Engineer: How does an antibody grip a surface that mixes oily leucines and aromatic rings with positively charged lysines and arginines? That is the problem at this site on the molecular chaperone DnaJ from Cytophagia.

The target sequence, possibly a single domain: MTWKEYLISKKIDPDRFKSGNNRLFREFDLLFSQVHPDSFTAQKLYLINKIRRLYKLEPEDKKTVEAPAKKPKPKMAPRIKK

The starting Fv: VH: QVQLQESGPGLVKPSETLSLTCTVSGGSNSSEFIERGWIRQPPGKGLEWIGSILGEESTDYNPSLKSRVTISVDTSKNQFSLKMNSMTAADTAVYYCARDGNTFGSPLSDNDPDGFAYWGQGTLVTVSS VL: QSALTQPPSVSGAPGQRVAISCTGSSADDDDETLWHWYQQLPRTAPKLLIYGSSNRPSGVPDRFSGSQSGTSASLVITGLQPEDEADYFCQSDDGFSADEVFGTGTKVTVL

Backbone model:
Amino acid sequence: MTWKEYLISKKIDPDRFKSGNNRLFREFDLLFSQVHPDSFTAQKLYLINKIRRLYKLEPEDKKTVEAPAKKPKPKMAPRIKK
Amino acid sequence: QVQLQESGPGLVKPSETLSLTCTVSGGSNSSEFIERGWIRQPPGKGLEWIGSILGEESTDYNPSLKSRVTISVDTSKNQFSLKMNSMTAADTAVYYCARDGNTFGSPLSDNDPDGFAYWGQGTLVTVSS
Amino acid sequence: QSALTQPPSVSGAPGQRVAISCTGSSADDDDETLWHWYQQLPRTAPKLLIYGSSNRPSGVPDRFSGSQSGTSASLVITGLQPEDEADYFCQSDDGFSADEVFGTGTKVTVL
């Protein structure tokens, strides 16, 4: 699993993160290459959650066919496509 | 060390806008990972999260309040603010500002609490004609 | 949206153990939710007691402990003392929707 694939799986926009905080992006890319993804998540969970809030992966715009809509907050995230 | 103090009017008329400011003193930093929040508590009731700002621009709001709430930061004064439009009697509450425990800008620090570690003393806002 | 469900009150004698449950409605069984606990003494601001489900800030005694399982979190107080009589609130932070939700609150009474 690549660093970008991991970020997408956590609903983090890799391009926004890379542009917004390149130093941290590269530092975590290196750390991620050295440990199991589950270990990385366990070590960095609170930062991953804040990074997600800063660089949230948006659903593909314009095409709101899936209507993000008035449903209760489902725990299933939209399919990641960018 | 970090101290928070709410300021603003204690009385607001129905339909008017509440404007509160939180002044932060003592050891604050400018990390994008600092969360600043507003929480309220109606008399005799529980806590309700109003919203937060992460860093200087990333806001998240309670969905039930989102349409009438704005949170912002003034870094030059070490302050953050709450505006809440269209106040009603149901909005009468003690309003708290709060900040998470992030005291370092390093993502490698694991000593920082990620809950609201610092709270103001609270200010009662009454909505009455 | 909806507040997290907590029992309205629990009680215990000095030295006893009490537990407070906190249950989400729909979020869920996601390991990425973080749970926080706050103690509120009468007429004071809340104080952070437990963060990240099980961590204690500096100055919080080790008789306070937190845990999570599924959509629930639990605060345990062992060796109950008179100064523990307060209201206790949980808070969930799922980071995913960025909704932060407080629980309904639990009054702890020391008998």

Analyst: Oily patches generally need covering, while buried charges need partners. Every structure and outcome here is a computed prediction, with no assay behind it. Numbering is sequential along each chain; binder residues carry VH or VL, and the rest are the target's. The reference is the best design so far.

Engineer: Is VH Asp114Glu + VL Leu34Val harmful or helpful to the complex?

Analyst: Roughly neutral, by prediction, so the reference stays. In CDR-H3, the longer acid still lies against target Tyr46. In CDR-L1, the smaller valine still covers Leu45 and Tyr46. The pose shifts, but both swaps preserve their chemistry and their partners.

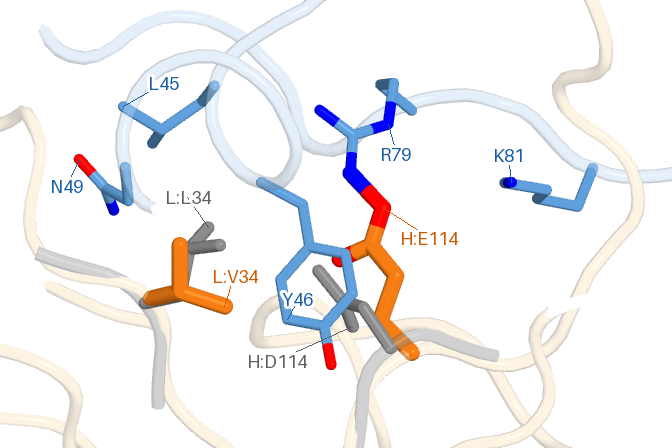
VH Asp114Glu + VL Leu34Val near target Leu45 and Tyr46, with old side chains gray, new ones orange and target residues blue. Each close-up shows one of several predicted models, with close polar atoms joined by dashes; only those that persist from model to model count as bonds in the text.

Engineer: Should VH Glu35Leu + VH Ser109Pro be considered a downgrade?

Analyst: No, a predicted lateral move, and it is not kept. VH Leu35 in CDR-H1 gives up a salt bridge to Arg53, and VH Pro109 loses a backbone hydrogen bond to Tyr46. New contacts may compensate: VH Gly115 now bonds to Tyr46, and VH Leu108 meets Phe28.

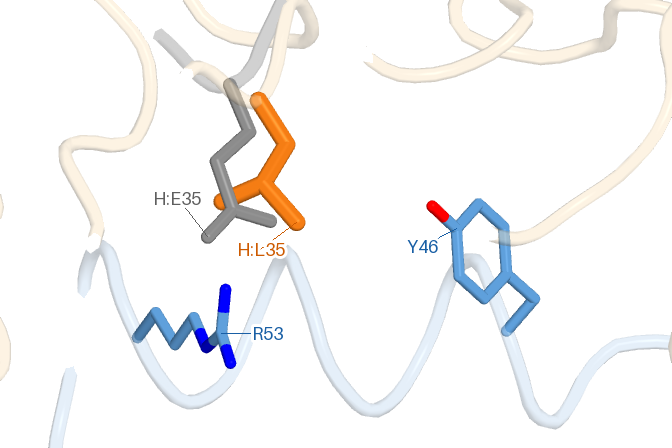
VH Glu35Leu beside target Tyr46 and Arg53.

Engineer: Is VH Glu35Tyr + VH Leu54Trp expected to keep, gain or lose binding?

Analyst: It is expected to lose binding. Large rings replace both the acid paired with Arg53 and the CDR-H2 leucine resting on target Lys50, Arg53 and Leu54. Crowding is plausible, but no reliable pose emerges, and neither swap can be singled out.

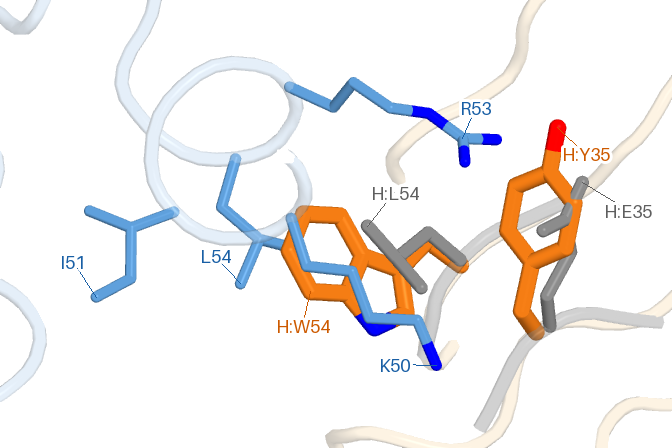
VH Glu35Tyr + VH Leu54Trp laid onto the earlier pose, near target Lys50, Arg53 and Leu54.

Engineer: Is VH Leu54Glu better, worse or the same?

Analyst: Far worse in the prediction, again without a dependable pose. An acid might seem suited to Lys50 and Arg53, but the leucine probably covers their hydrocarbon stems along with target Leu54. I infer that this spot favors a nonpolar side chain of moderate size.

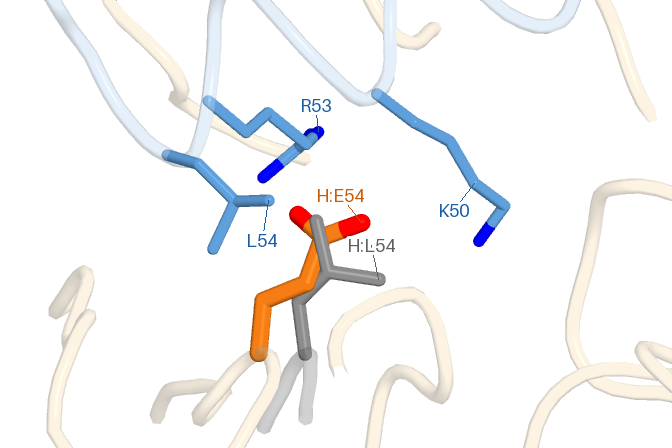
VH Leu54Glu with target Lys50, Arg53 and Leu54.

Engineer: Does VL Phe96Leu + VL Asp99Tyr hurt or help?

Analyst: Neither, as modelled, so the reference holds. In CDR-L3, VL Phe96 lies against Lys11 and Arg52, whereas leucine retains only Arg52. VL position 99 makes no lasting contact either way. The ring at VL position 96 appears dispensable here.

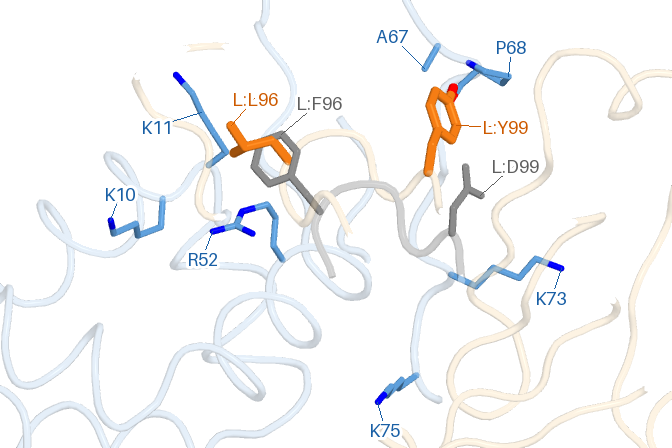
VL Phe96Leu + VL Asp99Tyr near target Lys10, Lys11 and Arg52.

Engineer: Would VH Pro107Tyr + VL Phe96Asp be a step down?

Analyst: No, a computed step sideways, also left behind. VH Pro107 in CDR-H3 touches Leu24 and Phe28, while tyrosine keeps just Leu24. VL Asp96 trades the ring's packing for a salt bridge to Lys11, which may offset the losses.

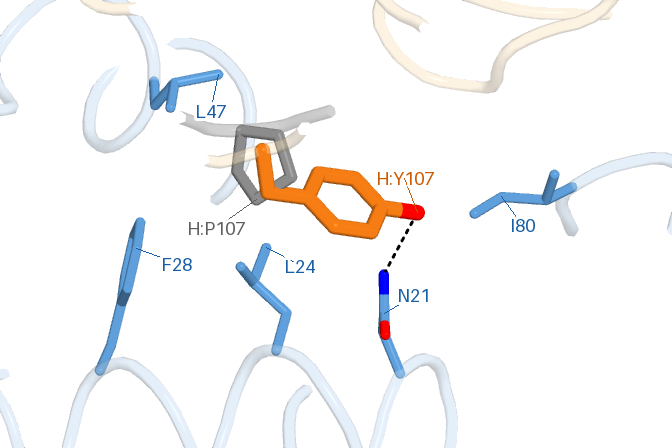
VH Pro107Tyr near target Leu24, Phe28 and Leu47.

Engineer: What should happen to binding with VH Gly105Val?

Analyst: It is predicted to improve, making this the new reference. Neither residue steadily touches the target. The pose shifts, however, bringing VL Glu32 into a salt bridge with Arg79 and VL Phe96 against that arginine. Valine may restrict the flexible CDR-H3 loop, but the contacts do not establish why it helps.

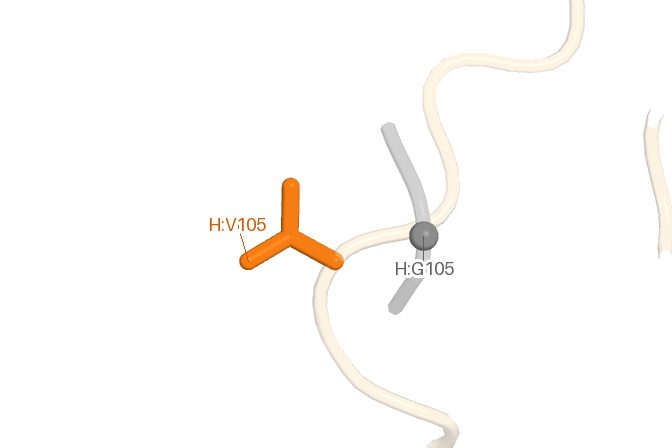
VH Gly105Val, with no target residue close enough to draw.

Engineer: How does VH Val105Glu + VL Gly95Leu compare?

Analyst: It is predicted to be worse. VH position 105 still has no stable partner. VL Gly95 in CDR-L3 only grazes Asn49, Arg52 and Arg53; leucine presses on Asn49, but the pose moves and the Arg79 contacts vanish. Either swap could be responsible.

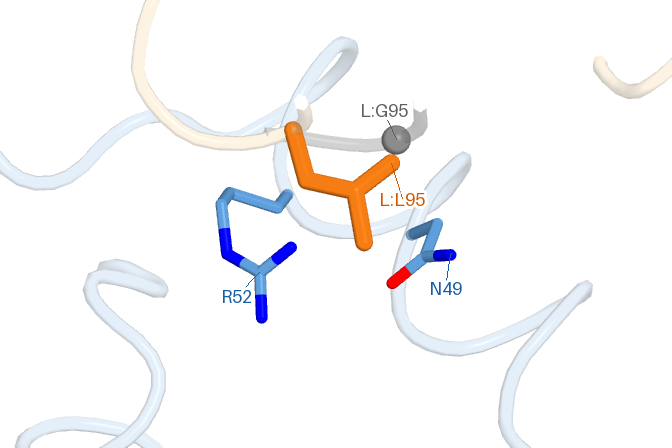
VL Gly95Leu beside target Asn49 and Arg52.

Engineer: Is VH Leu108Val + VL Gly95Tyr helpful or harmful?

Analyst: Harmful, the prediction says. VH Leu108 only brushes Leu31 and Lys44, and valine gains a backbone hydrogen bond to Lys44. VL Tyr95 settles against Arg52, yet the Arg79 contacts again disappear. Both variants that enlarge VL Gly95 fare worse, hinting at limited room, though each carries another swap.

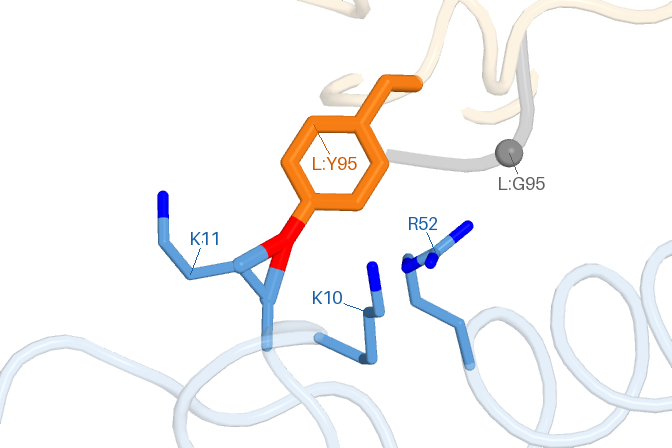
VL Gly95Tyr near target Lys10, Lys11 and Arg52.

Engineer: Is VH Ser52Thr + VL Thr33Ile a downgrade?

Analyst: Yes, a predicted downgrade. In CDR-H2, threonine turns a glancing contact with Arg53 into a hydrogen bond, while VL position 33 stays unengaged. But the pose changes, and VL Glu32 loses Lys10 and Arg79. The local gain apparently fails to cover costs elsewhere.

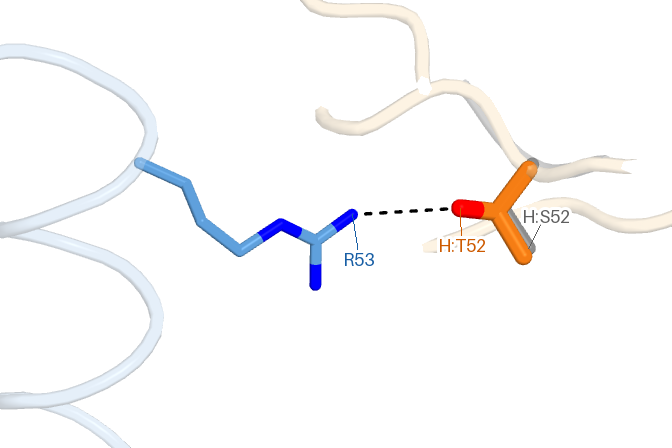
VH Ser52Thr beside target Arg53.

Engineer: Would VH Ser52Gly + VL Phe96Asn keep, gain or lose binding?

Analyst: It would likely lose binding, as computed. Glycine drops the faint Arg53 contact. Asparagine merely skims Arg52 and Lys56, where the ring meets Lys10, Lys11, Arg52 and Arg79. CDR-H1 also resettles: VH Glu32 gains a salt bridge to Arg23 but loses target Leu54 and Tyr55, and VH Phe33 loses its backbone bond to Lys50.

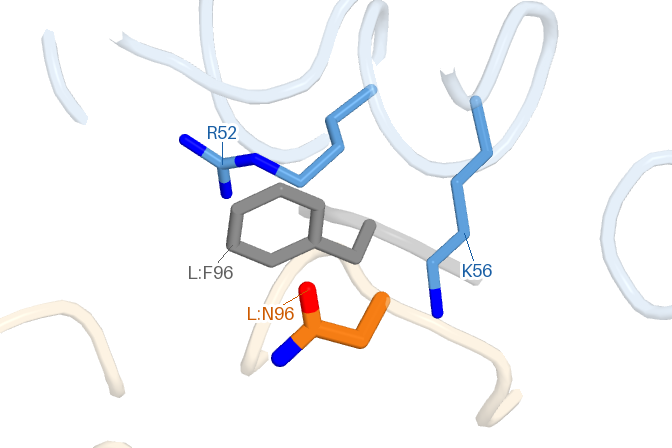
VL Phe96Asn near target Arg52 and Lys56.

Engineer: Is VH Glu32His better, worse or level?

Analyst: Worse, as modelled. The glutamate lies against target Leu54 and hydrogen-bonds to Tyr55, whereas histidine hardly reaches Asn21. The salt bridge from VL Glu32 to Arg79 also goes. This lone swap suggests that glutamate's reach and hydrogen-bond acceptors matter here.

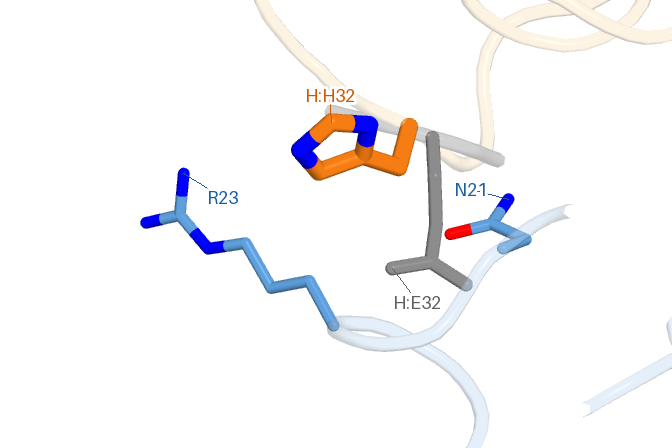
VH Glu32His near target Asn21 and Arg23.

Engineer: Does VH Leu108Phe + VL Phe96Lys harm or help the complex?

Analyst: It is predicted to help, and becomes the reference. VH Phe108 covers Leu30 and Leu31, where leucine makes little contact, while VH Phe104 gains Leu24 and VH Asp112 gains Leu47. VL Lys96 gives up the ring's packing and only brushes Arg52 and Lys56. Fuller hydrophobic coverage is a plausible cause, though the swaps are not separated. VL Glu32 loses Arg79 here too, so that contact seems optional.

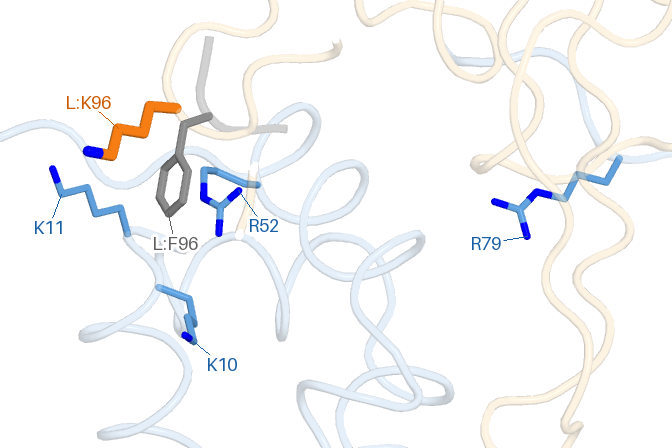
VL Phe96Lys with target Lys10, Lys11, Arg52 and Arg79.

Engineer: Should VH Ser58Phe + VH Asp60Lys count as a step backward?

Analyst: Yes, by prediction. These CDR-H2 residues both hold Arg53, serine through a hydrogen bond to its backbone and aspartate through a salt bridge. Both links go, despite the new ring reaching target Leu54. Lysine also puts like charges near each other, probably adding to the cost.

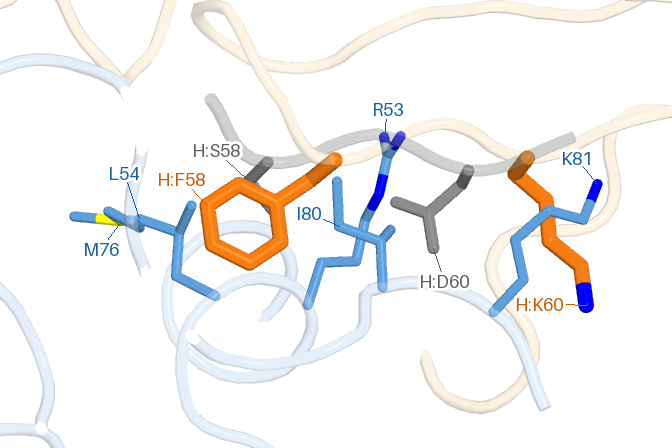
VH Ser58Phe + VH Asp60Lys near target Arg53 and Leu54.

Engineer: Is binding expected to change with VL Leu34Phe?

Analyst: It is expected to stay about the same, so leucine remains. Phenylalanine covers the same Leu45 and Tyr46. Together with the earlier valine, this suggests the patch accepts hydrophobic side chains of several sizes.

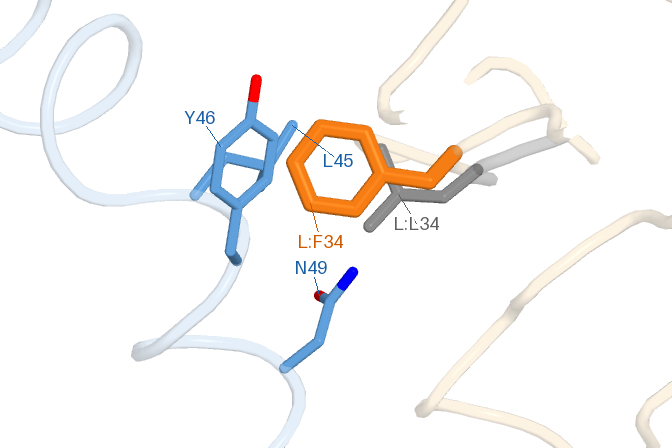
VL Leu34Phe near target Leu45, Tyr46 and Asn49.

Engineer: Is VL Asp31Tyr + VL Asp93Glu better, worse or the same?

Analyst: It is predicted to be better, and both swaps are kept. In CDR-L1, VL Asp31 scarcely meets Leu45, whereas tyrosine lies against Lys11 and Arg52. In CDR-L3, the previously unengaged acid forms a salt bridge with Arg53, presumably thanks to its extra methylene. Either or both could explain the gain.

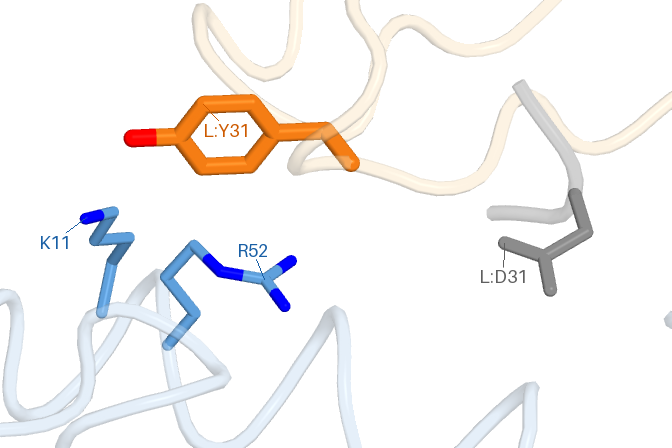
VL Asp31Tyr beside target Lys11 and Arg52.

Engineer: Which design comes out best overall?

Analyst: That last variant, carrying VH Gly105Val + VH Leu108Phe + VL Asp31Tyr + VL Asp93Glu + VL Phe96Lys. It is predicted to be far better than the start, with moderate confidence in the interface.

Its sequence: VH: QVQLQESGPGLVKPSETLSLTCTVSGGSNSSEFIERGWIRQPPGKGLEWIGSILGEESTDYNPSLKSRVTISVDTSKNQFSLKMNSMTAADTAVYYCARDGNTFVSPFSDNDPDGFAYWGQGTLVTVSS VL: QSALTQPPSVSGAPGQRVAISCTGSSADDDYETLWHWYQQLPRTAPKLLIYGSSNRPSGVPDRFSGSQSGTSASLVITGLQPEDEADYFCQSEDGKSADEVFGTGTKVTVL

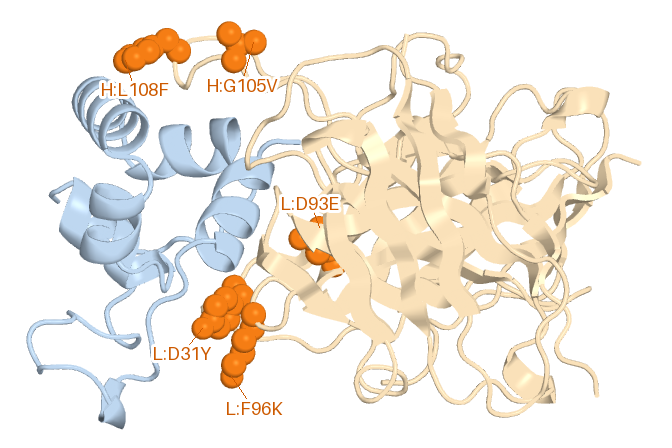
The whole final complex, with the target pale blue, the binder pale orange and changed side chains as orange spheres.

Engineer: So what does this target want from a binder?

Analyst: The predictions favor hydrophobic coverage with well-placed acids. VH Phe33, Phe104, Pro107 and Phe108 together cover the target's oily face, including Leu24, Phe28, Leu31 and Leu47. VH Leu54 supplies a medium-sized nonpolar contact, and VL position 34 takes a range of hydrophobes.

VH Glu35, VH Asp60 and VL Glu93 pair with Arg53, though the first seems replaceable. VH Asp100 and Asp114 pair with Lys50, VH Glu32 bonds to Tyr55, and VL Tyr31 lies along Lys11 and Arg52. Away from the target, valine is preferred over glycine at VH position 105.

The clearest things to avoid are glutamate at VH position 54 and histidine at VH position 32. With less certainty, since those swaps come in pairs, the predictions also disfavor bulk at VL position 95, large rings at VH positions 35 and 54 together, and replacing the polar CDR-H2 partners of Arg53.